User: One methionine on this target, a bacterial HPr family phosphocarrier protein, is ringed by binder side chains. What surrounds it in the starting design?

Target: MSELRAEVEVINKLGLHARAAGLLVKRAQEFKDAELHLSKDGYEVNGKSIMGVLTLAAAKGEKVLIRTSGNQAKELLDAMCKLFAAKFNEPE

Starting minibinder: NEEIEEFVKLVKEEFIRMASGKLSPEETIKILLSMREEWEEIEEKDEELWEKVKKLADEEMLKLL

Modelled complex:
């Protein structure tokens, strides 16, 4: 029950590389009462693991499915969507 | 164990290299896909070891942020 979903596009130039992945994971870990999974092309990773997020290898222009669950699922989903839209605070 | 520590060190070095901003998008994607293939092989051989290594590597990379 209570799995929420959103599809986002990677719009930052370098994609989910080291710095972006680190920012995503640090933000996600603030939501202790929620789980986060990211998937691309049928490959799913734990969004609270930097190694997990890096293995998604999501490049600019690719679509990522975000799934959240748990007590803070809505807040976490919103935070993740905002990070993708903000290009992980990268200038390009 | 020394093998685990060496693997974590190598992952940290790649993380720093990717974060440097000196790599093109194409170079970054090639590195990520290569790392993914290597990591999946380790996971298939020993899932318990892989989870331990992954946890240690995540902890080390978080310290860099």
């Amino acid at each position: 029950m209570s799995e929420l979903r959103a599809e986002v596009e990677v719009i930052n130039k370098l994609g989910l590389h080291a710095r972006a992945a680190g920012l995503l994971v640090k933000r996600a870990q603030e939501f202790k009462d929620a789980e986060l999974h990211l998937s691309k092309d049928g490959y799913e990773v734990n969004g609270k693991s930097i190694m997990g997020v890096l293995t998604l290898a999501a490049a600019k222009g690719e679509k990522v499915l975000i799934r959240t669950s748990g007590n803070q699922a809505k807040e976490l989903l919103d935070a993740m969507c905002k990070l993708f839209a903000a290009k992980f605070n990268e200038p390009e | 164990n020394e093998e685990i520590e060496e693997f974590v060190k190598l992952v940290k070095e790649e993380f720093i290299r990717m974060a440097s901003g000196k790599l093109s998008p194409e170079e970054t994607i090639k590195i990520l896909l290569s790392m993914r293939e290597e990591w999946e092989e380790i996971e298939e051989k020993d899932e318990e070891l892989w989870e331990k290594v992954k946890k240690l590597a995540d902890e080390e990379m978080l310290k860099l942020l």

Advisor: That is the target's Met51, which meets the binder's Phe7, Trp39, Trp50, Lys54, Ala57 and Met61. The binder's three helices also cover the target's nearby Ile50, Leu54 and Thr55. Every structure and effect described here is computed, and none has been confirmed by experiment. Each variant is compared with the incumbent, the best design so far.

User: What happens with valine in place of the binder's Ile29 and aspartate in place of Leu33?

Advisor: The modelled interaction gets weaker. In the incumbent, these second-helix residues rest on the target's Ala59 and Ala57, respectively. The variant has no reliable pose, but a shorter side chain and a charge may both be poor partners for alanine methyl groups.

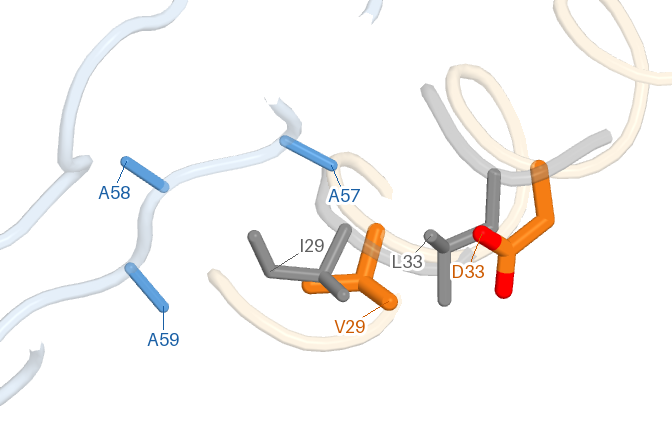
Valine at 29 and aspartate at 33, overlaid on the incumbent's pose near target Ala57 and Ala59, with old side chains gray, new ones orange and target residues blue. Each close-up shows one of several predicted models, with close polar atoms joined by dashes; some don't hold up in repeat predictions, and the text doesn't count them.

User: And tyrosine in place of Lys54, on the third helix?

Advisor: It is predicted to bind more weakly. Lysine lies against the target's Met51, presumably using its flexible carbon chain. A rigid ring may fit less easily, though the variant's placement is uncertain.

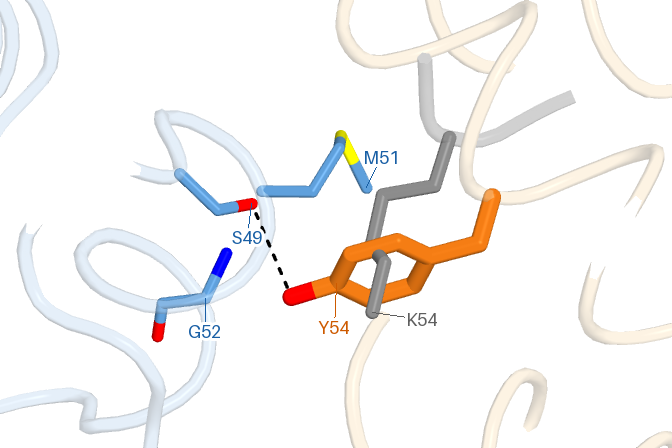
Tyrosine at 54 beside target Ser49, Met51 and Gly52.

User: What about lysine in place of Arg36, with arginine in place of Leu56?

Advisor: Predicted binding is about the same, and the incumbent stays. Lysine keeps arginine's packing against the target's Tyr43 and Thr55. It loses a hydrogen bond to the Thr55 backbone, but also the closeness to the target's like-charged Lys40, so the effects may cancel. Binder position 56 has no lasting contact either way.

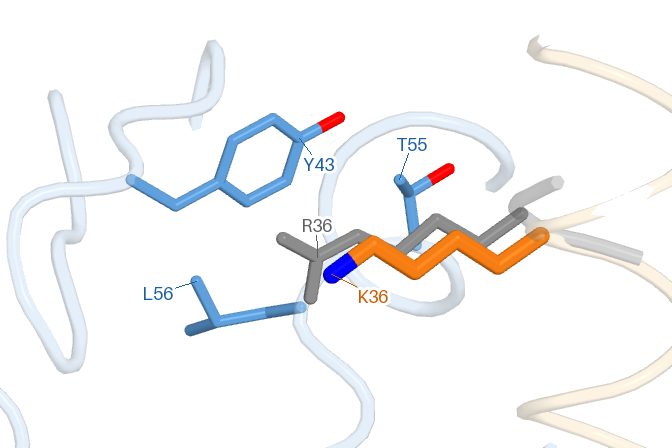
Lysine at 36 with target Tyr43, Thr55 and Leu56.

User: How does valine in place of Leu65, the last residue, fare?

Advisor: This variant is predicted to bind more tightly and becomes the incumbent. Leucine leans on the target's Gly22 and Lys26. Valine still touches Gly22, and its backbone now hydrogen-bonds to Lys26. The smaller side chain may let the chain end settle closer.

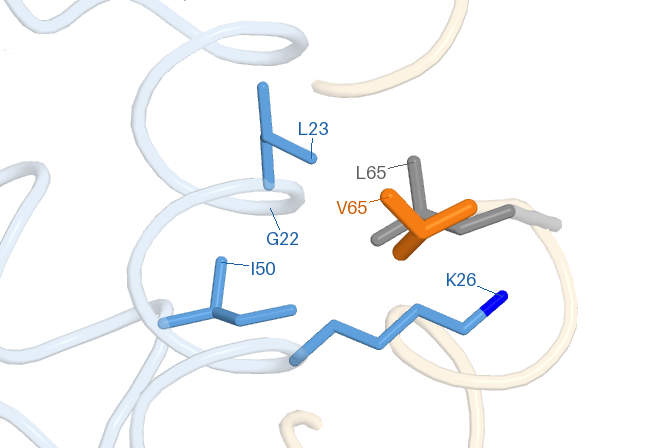
Valine at 65 near target Gly22, Lys26 and Ile50.

User: Suppose we put serine in place of Thr28 and isoleucine in place of Leu32?

Advisor: Weaker binding is predicted. Threonine grazes the target's His17, while serine finds no steady partner. Leucine spans the target's Leu54 and Ala57, but isoleucine reaches only Leu54. The binder's Met18, Ile29 and Leu33 also lose packing, so the changed shapes may shift this whole edge.

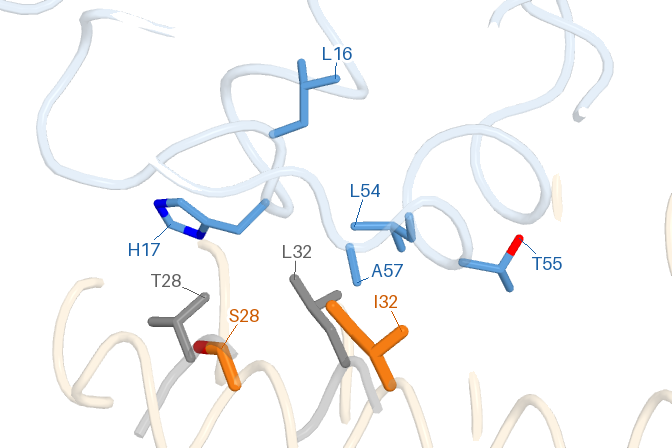
Serine at 28 and isoleucine at 32 near target His17, Leu54 and Ala57.

User: What of aspartate in place of Pro25 and glutamate in place of Val65?

Advisor: The modelled interaction gets much weaker, with no dependable pose. Proline sits against the target's Lys13 and Leu14, and valine against Gly22. Both swaps put a charge where a compact nonpolar residue fits, and either could be responsible.

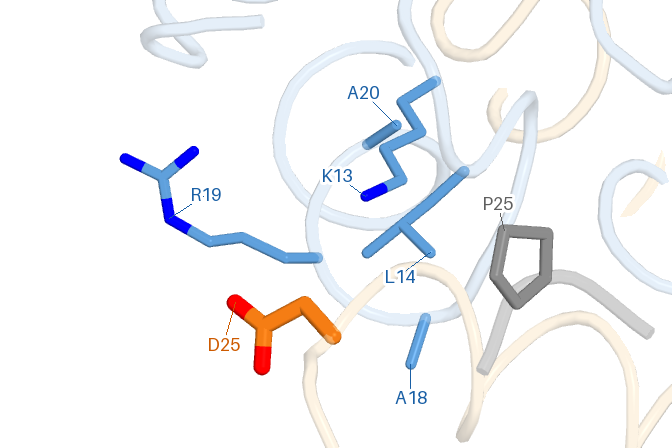
Aspartate at 25, overlaid on the incumbent's pose near target Lys13 and Leu14.

User: And glutamine in place of Asp58 alone?

Advisor: It is predicted to bind far more weakly. This third-helix aspartate hydrogen-bonds to the target's Ser49 and to the backbone of Ile50 and Met51. A short, negative side chain suits the exposed amide groups at the start of a helix. Glutamine is longer and neutral, so it probably cannot reproduce that arrangement, although its pose is unresolved.

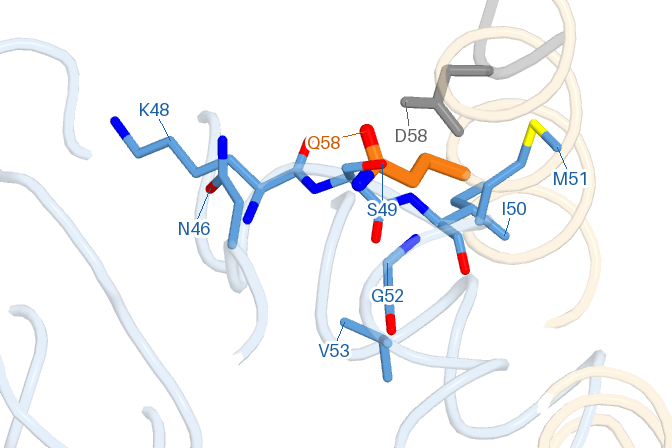
Glutamine at 58, overlaid on the incumbent's pose by target Ser49, Ile50 and Met51.

User: How about tyrosine in place of Leu33 and valine in place of Arg36?

Advisor: Predicted binding falls sharply, and no trustworthy pose emerges. Tyrosine may be too bulky for leucine's spot on the target's Ala57. Valine lacks arginine's reach toward Tyr43 and its means of hydrogen-bonding to the Thr55 backbone. The effects cannot be separated.

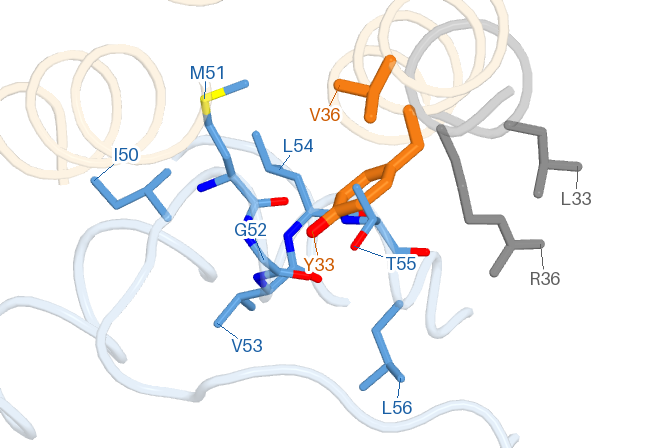
Tyrosine at 33 and valine at 36, overlaid on the incumbent's pose near target Leu54, Thr55 and Leu56.

User: What comes of valine in place of Phe15 with phenylalanine in place of Pro25?

Advisor: Much weaker binding is expected. From the first helix, Phe15 bridges the target's Ala18 and Ile50, a gap valine may underfill. A large ring at 25 could also crowd the loop bearing the target's Lys13 and Leu14. Without a firm pose, both ideas are tentative.

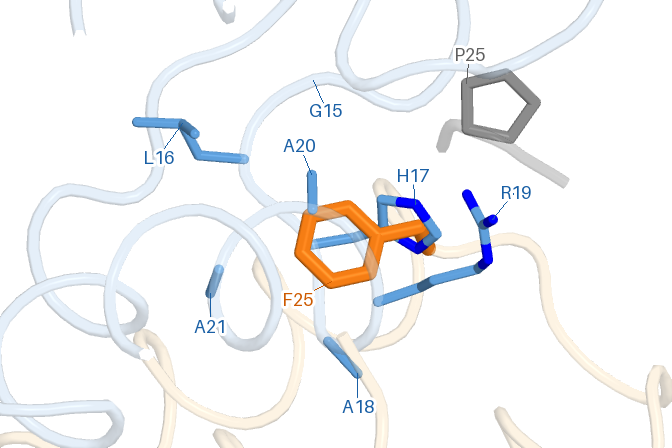
Phenylalanine at 25, overlaid on the incumbent's pose near target His17, Ala18 and Arg19.

User: And leucine in place of Phe15, with tyrosine in place of Leu32?

Advisor: The modelled interaction weakens greatly, leaving the placement in doubt. Leucine remains hydrophobic but offers the target's Ala18 and Ile50 less surface. Tyrosine may overfill the space beside the target's Leu54 and Ala57.

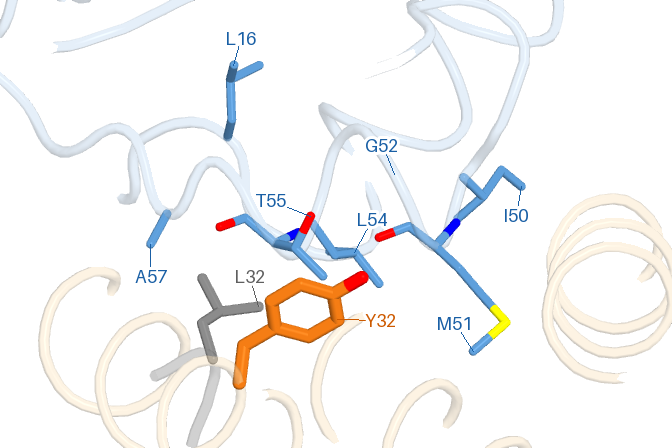
Tyrosine at 32, overlaid on the incumbent's pose near target Leu16, Leu54 and Ala57.

User: What about serine in place of Leu32 and proline in place of Arg36?

Advisor: This pair is predicted to bind far more weakly and yields no convincing pose. Serine would cover less of the target's Leu54 and Ala57. Proline cannot supply arginine's hydrogen bond to Thr55, and it may kink the binder's second helix.

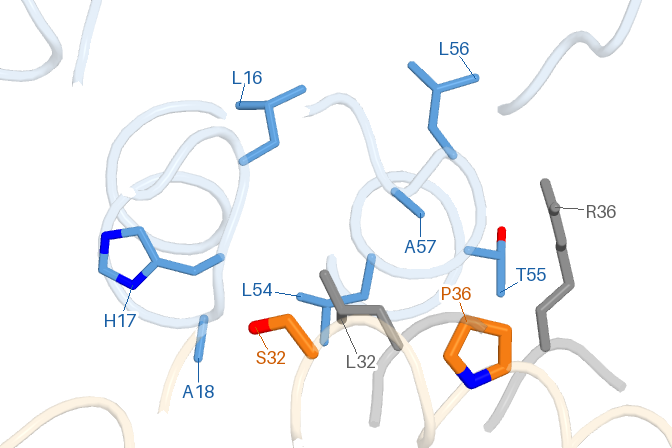
Serine at 32 and proline at 36 near target Leu54, Thr55 and Ala57.

User: What does tyrosine in place of Lys54 do now that the incumbent carries Val65?

Advisor: The modelled interaction again gets weaker. Tyrosine keeps lysine's contact with the target's Met51 and adds hydrogen bonds to Ser49 and the Gly52 backbone. The binder's Phe15, Leu62 and Val65 gain packing too. However, its Glu40 loses a hydrogen bond to the target's Tyr43, and its Met61 leaves Ile50. Accommodating the ring may cost more than the new contacts repay.

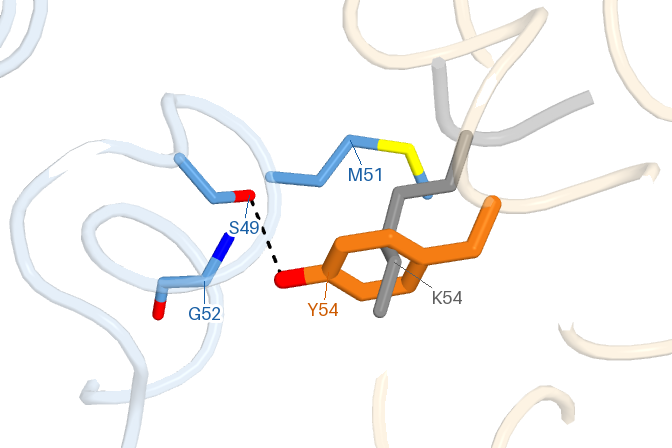
Tyrosine at 54 with target Ser49, Met51 and Gly52.

User: And phenylalanine in place of Lys54, plus arginine in place of the binder's Ala57?

Advisor: A large loss of binding is predicted. Both original residues border the target's Met51. A ring and a long charged side chain could crowd that methionine, though the pose is too uncertain to show it.

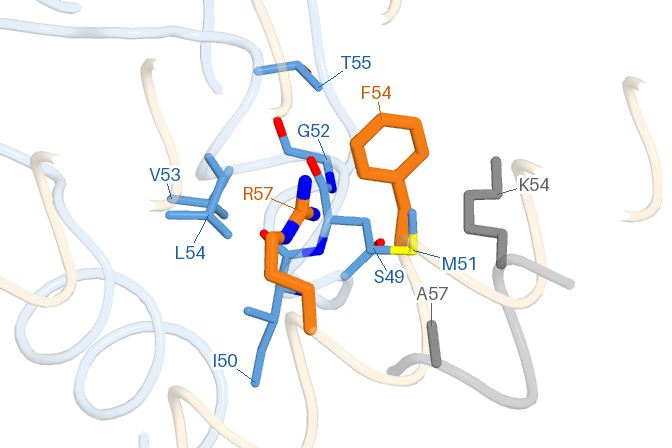
Phenylalanine at 54 and arginine at 57, overlaid on the incumbent's pose around target Met51.

User: How does leucine in place of Ala19 fare with lysine in place of Leu32?

Advisor: The variant is predicted to bind more weakly. Alanine only brushes the target's Ala18, whereas leucine packs against Ala18 and Arg19. Lysine keeps the contact with Leu54, drops Ala57 and hydrogen-bonds to the Leu16 backbone. The binder's Val11 and Phe15 gain packing, while Met18 and Pro25 lose some. A long, charged residue at 32 may unsettle its neighbors.

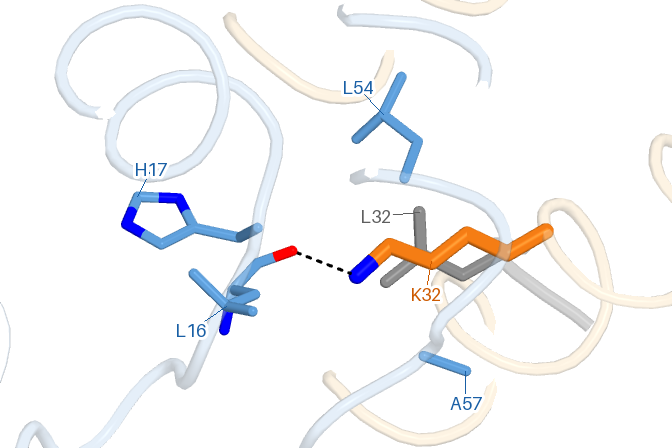
Lysine at 32 near target Leu16, Leu54 and Ala57.

User: What about valine in place of Phe15 and leucine in place of Trp39?

Advisor: The modelled interaction becomes far weaker, without a credible pose. Tryptophan covers the target's Met51 and Thr55, and phenylalanine covers Ala18 and Ile50. Shrinking both probably leaves hollows in the nonpolar center of the interface.

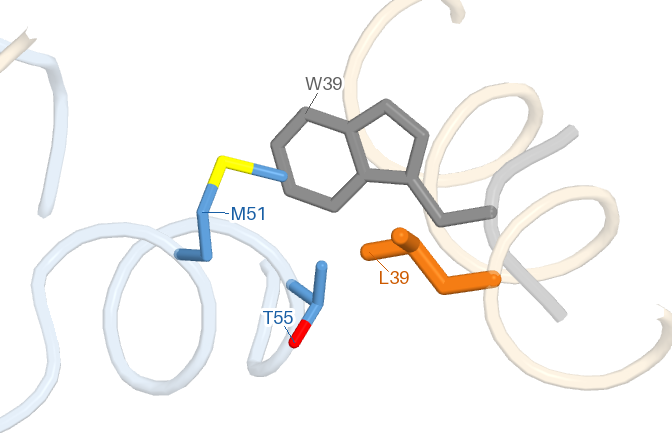
Leucine at 39 beside target Met51 and Thr55.

User: And glutamine in place of Met18, with asparagine in place of Leu32?

Advisor: This variant is predicted to bind much more tightly, and both swaps carry forward. Methionine packs against the target's Ala18 and Leu54, while glutamine only skims them and His17. Asparagine gives up Ala57 but stays against Leu54 and hydrogen-bonds to its backbone. The binder's Ile29 picks up the target's Ala57, though Glu40 loses its bond to Tyr43. A leucine-sized residue that satisfies a backbone group could explain the gain, but neither swap is tested alone.

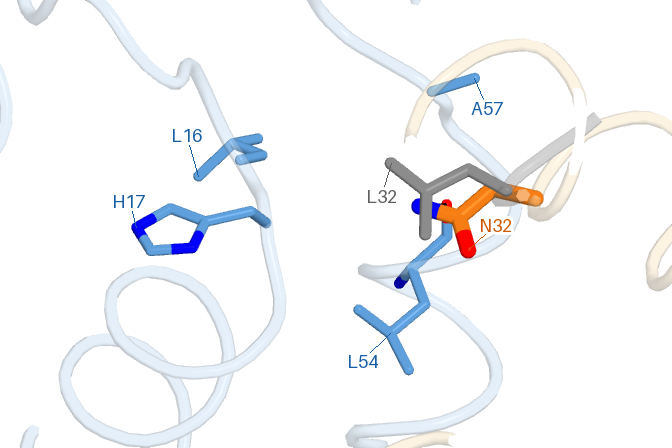
Asparagine at 32 near target Leu16, Leu54 and Ala57.

User: What follows from lysine in place of Arg36 and alanine in place of Leu62?

Advisor: Predicted binding drops steeply, and the pose is unreliable. Arginine's hydrogen bond to the target's Thr55 backbone is at stake, as is leucine's packing on Ile50. Lysine at 36 appeared in an earlier neutral variant, which casts suspicion on the small alanine, but the incumbent has since changed.

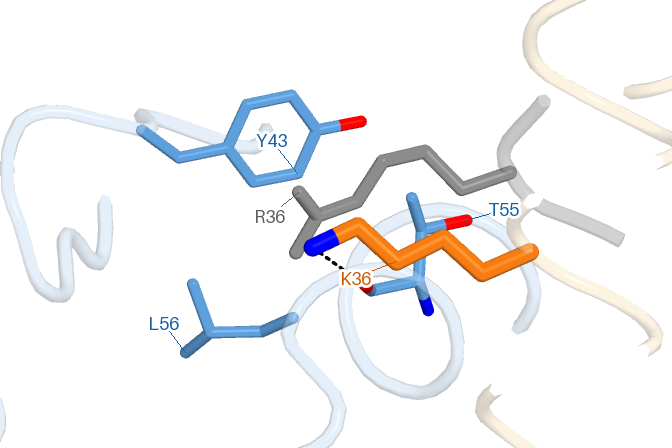
Lysine at 36 near target Tyr43, Thr55 and Leu56.

User: How about isoleucine in place of Val11 and leucine in place of Ala19?

Advisor: The modelled interaction gets stronger, making this the incumbent. Both first-helix positions go from glancing contact to packing, isoleucine on the target's Met51 and leucine on Ala18 and Arg19. The binder's Glu40 regains its bond to Tyr43, while Phe7 leaves Met51. The extra bulk seems to fill spare room. Leu19 also appeared in a variant with weaker predicted binding, so its effect may depend on the accompanying swaps.

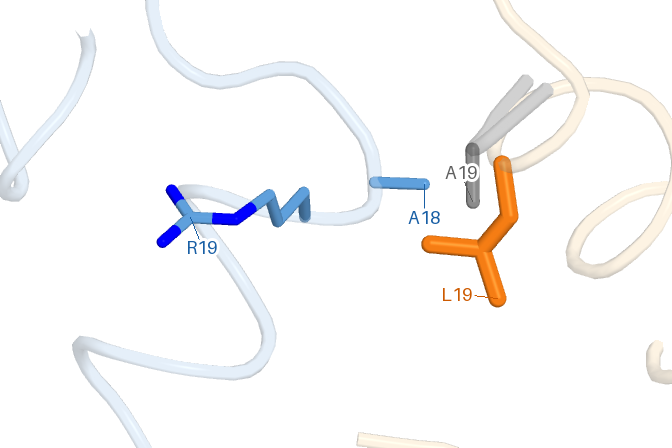
Leucine at 19 beside target Ala18 and Arg19.

User: And glutamine in place of Phe15, with lysine in place of Arg36?

Advisor: It is predicted to bind far more weakly. Phenylalanine now meets the target's Ala18, Ile50 and Leu54, but glutamine keeps only Ala18. Arginine packs on Tyr43 and Thr55 and hydrogen-bonds to the backbone of Thr55 and Leu56, whereas lysine just rests on the target's Ala57. Despite some new packing elsewhere, the binder's Asn32 loses its hydrogen bond and Ile29 its contacts, suggesting that the binder shifts.

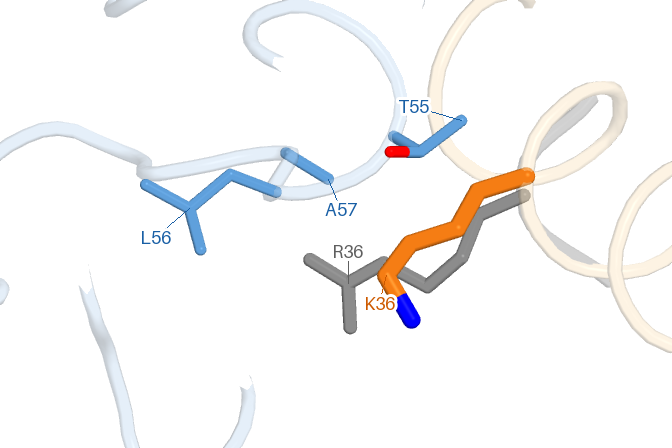
Lysine at 36 near target Thr55, Leu56 and Ala57, with the incumbent overlaid on the variant's pose.

User: Which design comes out best overall?

Advisor: The one carrying Ile11, Gln18, Leu19, Asn32 and Val65. It is predicted to bind much more tightly than the start, with a confidently modelled interface.

Final design: NEEIEEFVKLIKEEFIRQLSGKLSPEETIKINLSMREEWEEIEEKDEELWEKVKKLADEEMLKLV

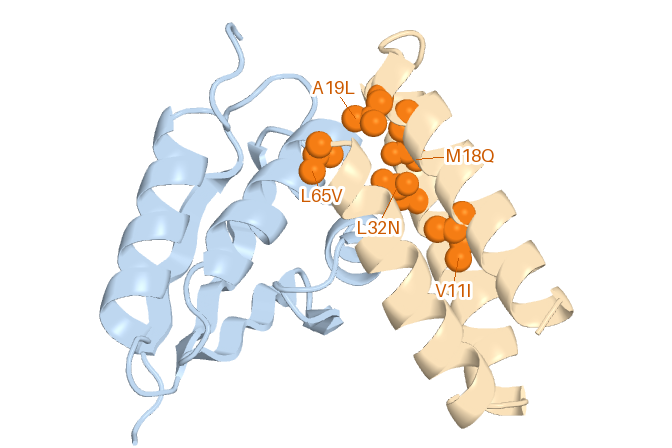
The final complex, with the target pale blue, the binder pale orange and the side chains that differ from the start shown as orange spheres.

User: So what does this target want from a binder?

Advisor: The predictions favor close nonpolar cover for the target's Met51, Ile50, Leu54 and Ala18, supplied by the binder's Ile11, Phe15, Leu19, Trp39, Met61 and Leu62. At the edges, they favor compact or aliphatic residues: Pro25, Ile29, Leu33 and Val65.

They also favor polar side chains that meet the target's backbone. Asp58 has the clearest support, since even glutamine is predicted to weaken binding greatly. Asn32, introduced with Gln18, bonds to the target's Leu54, and Arg36 to Thr55 and Leu56.

The predictions argue against lengthening and neutralizing Asp58 or putting a ring at binder position 54. With less certainty, because the swaps come in pairs, they discourage shrinking Phe15, Trp39 or Leu62, placing long or bulky residues at 32, and adding charges at the nonpolar edges.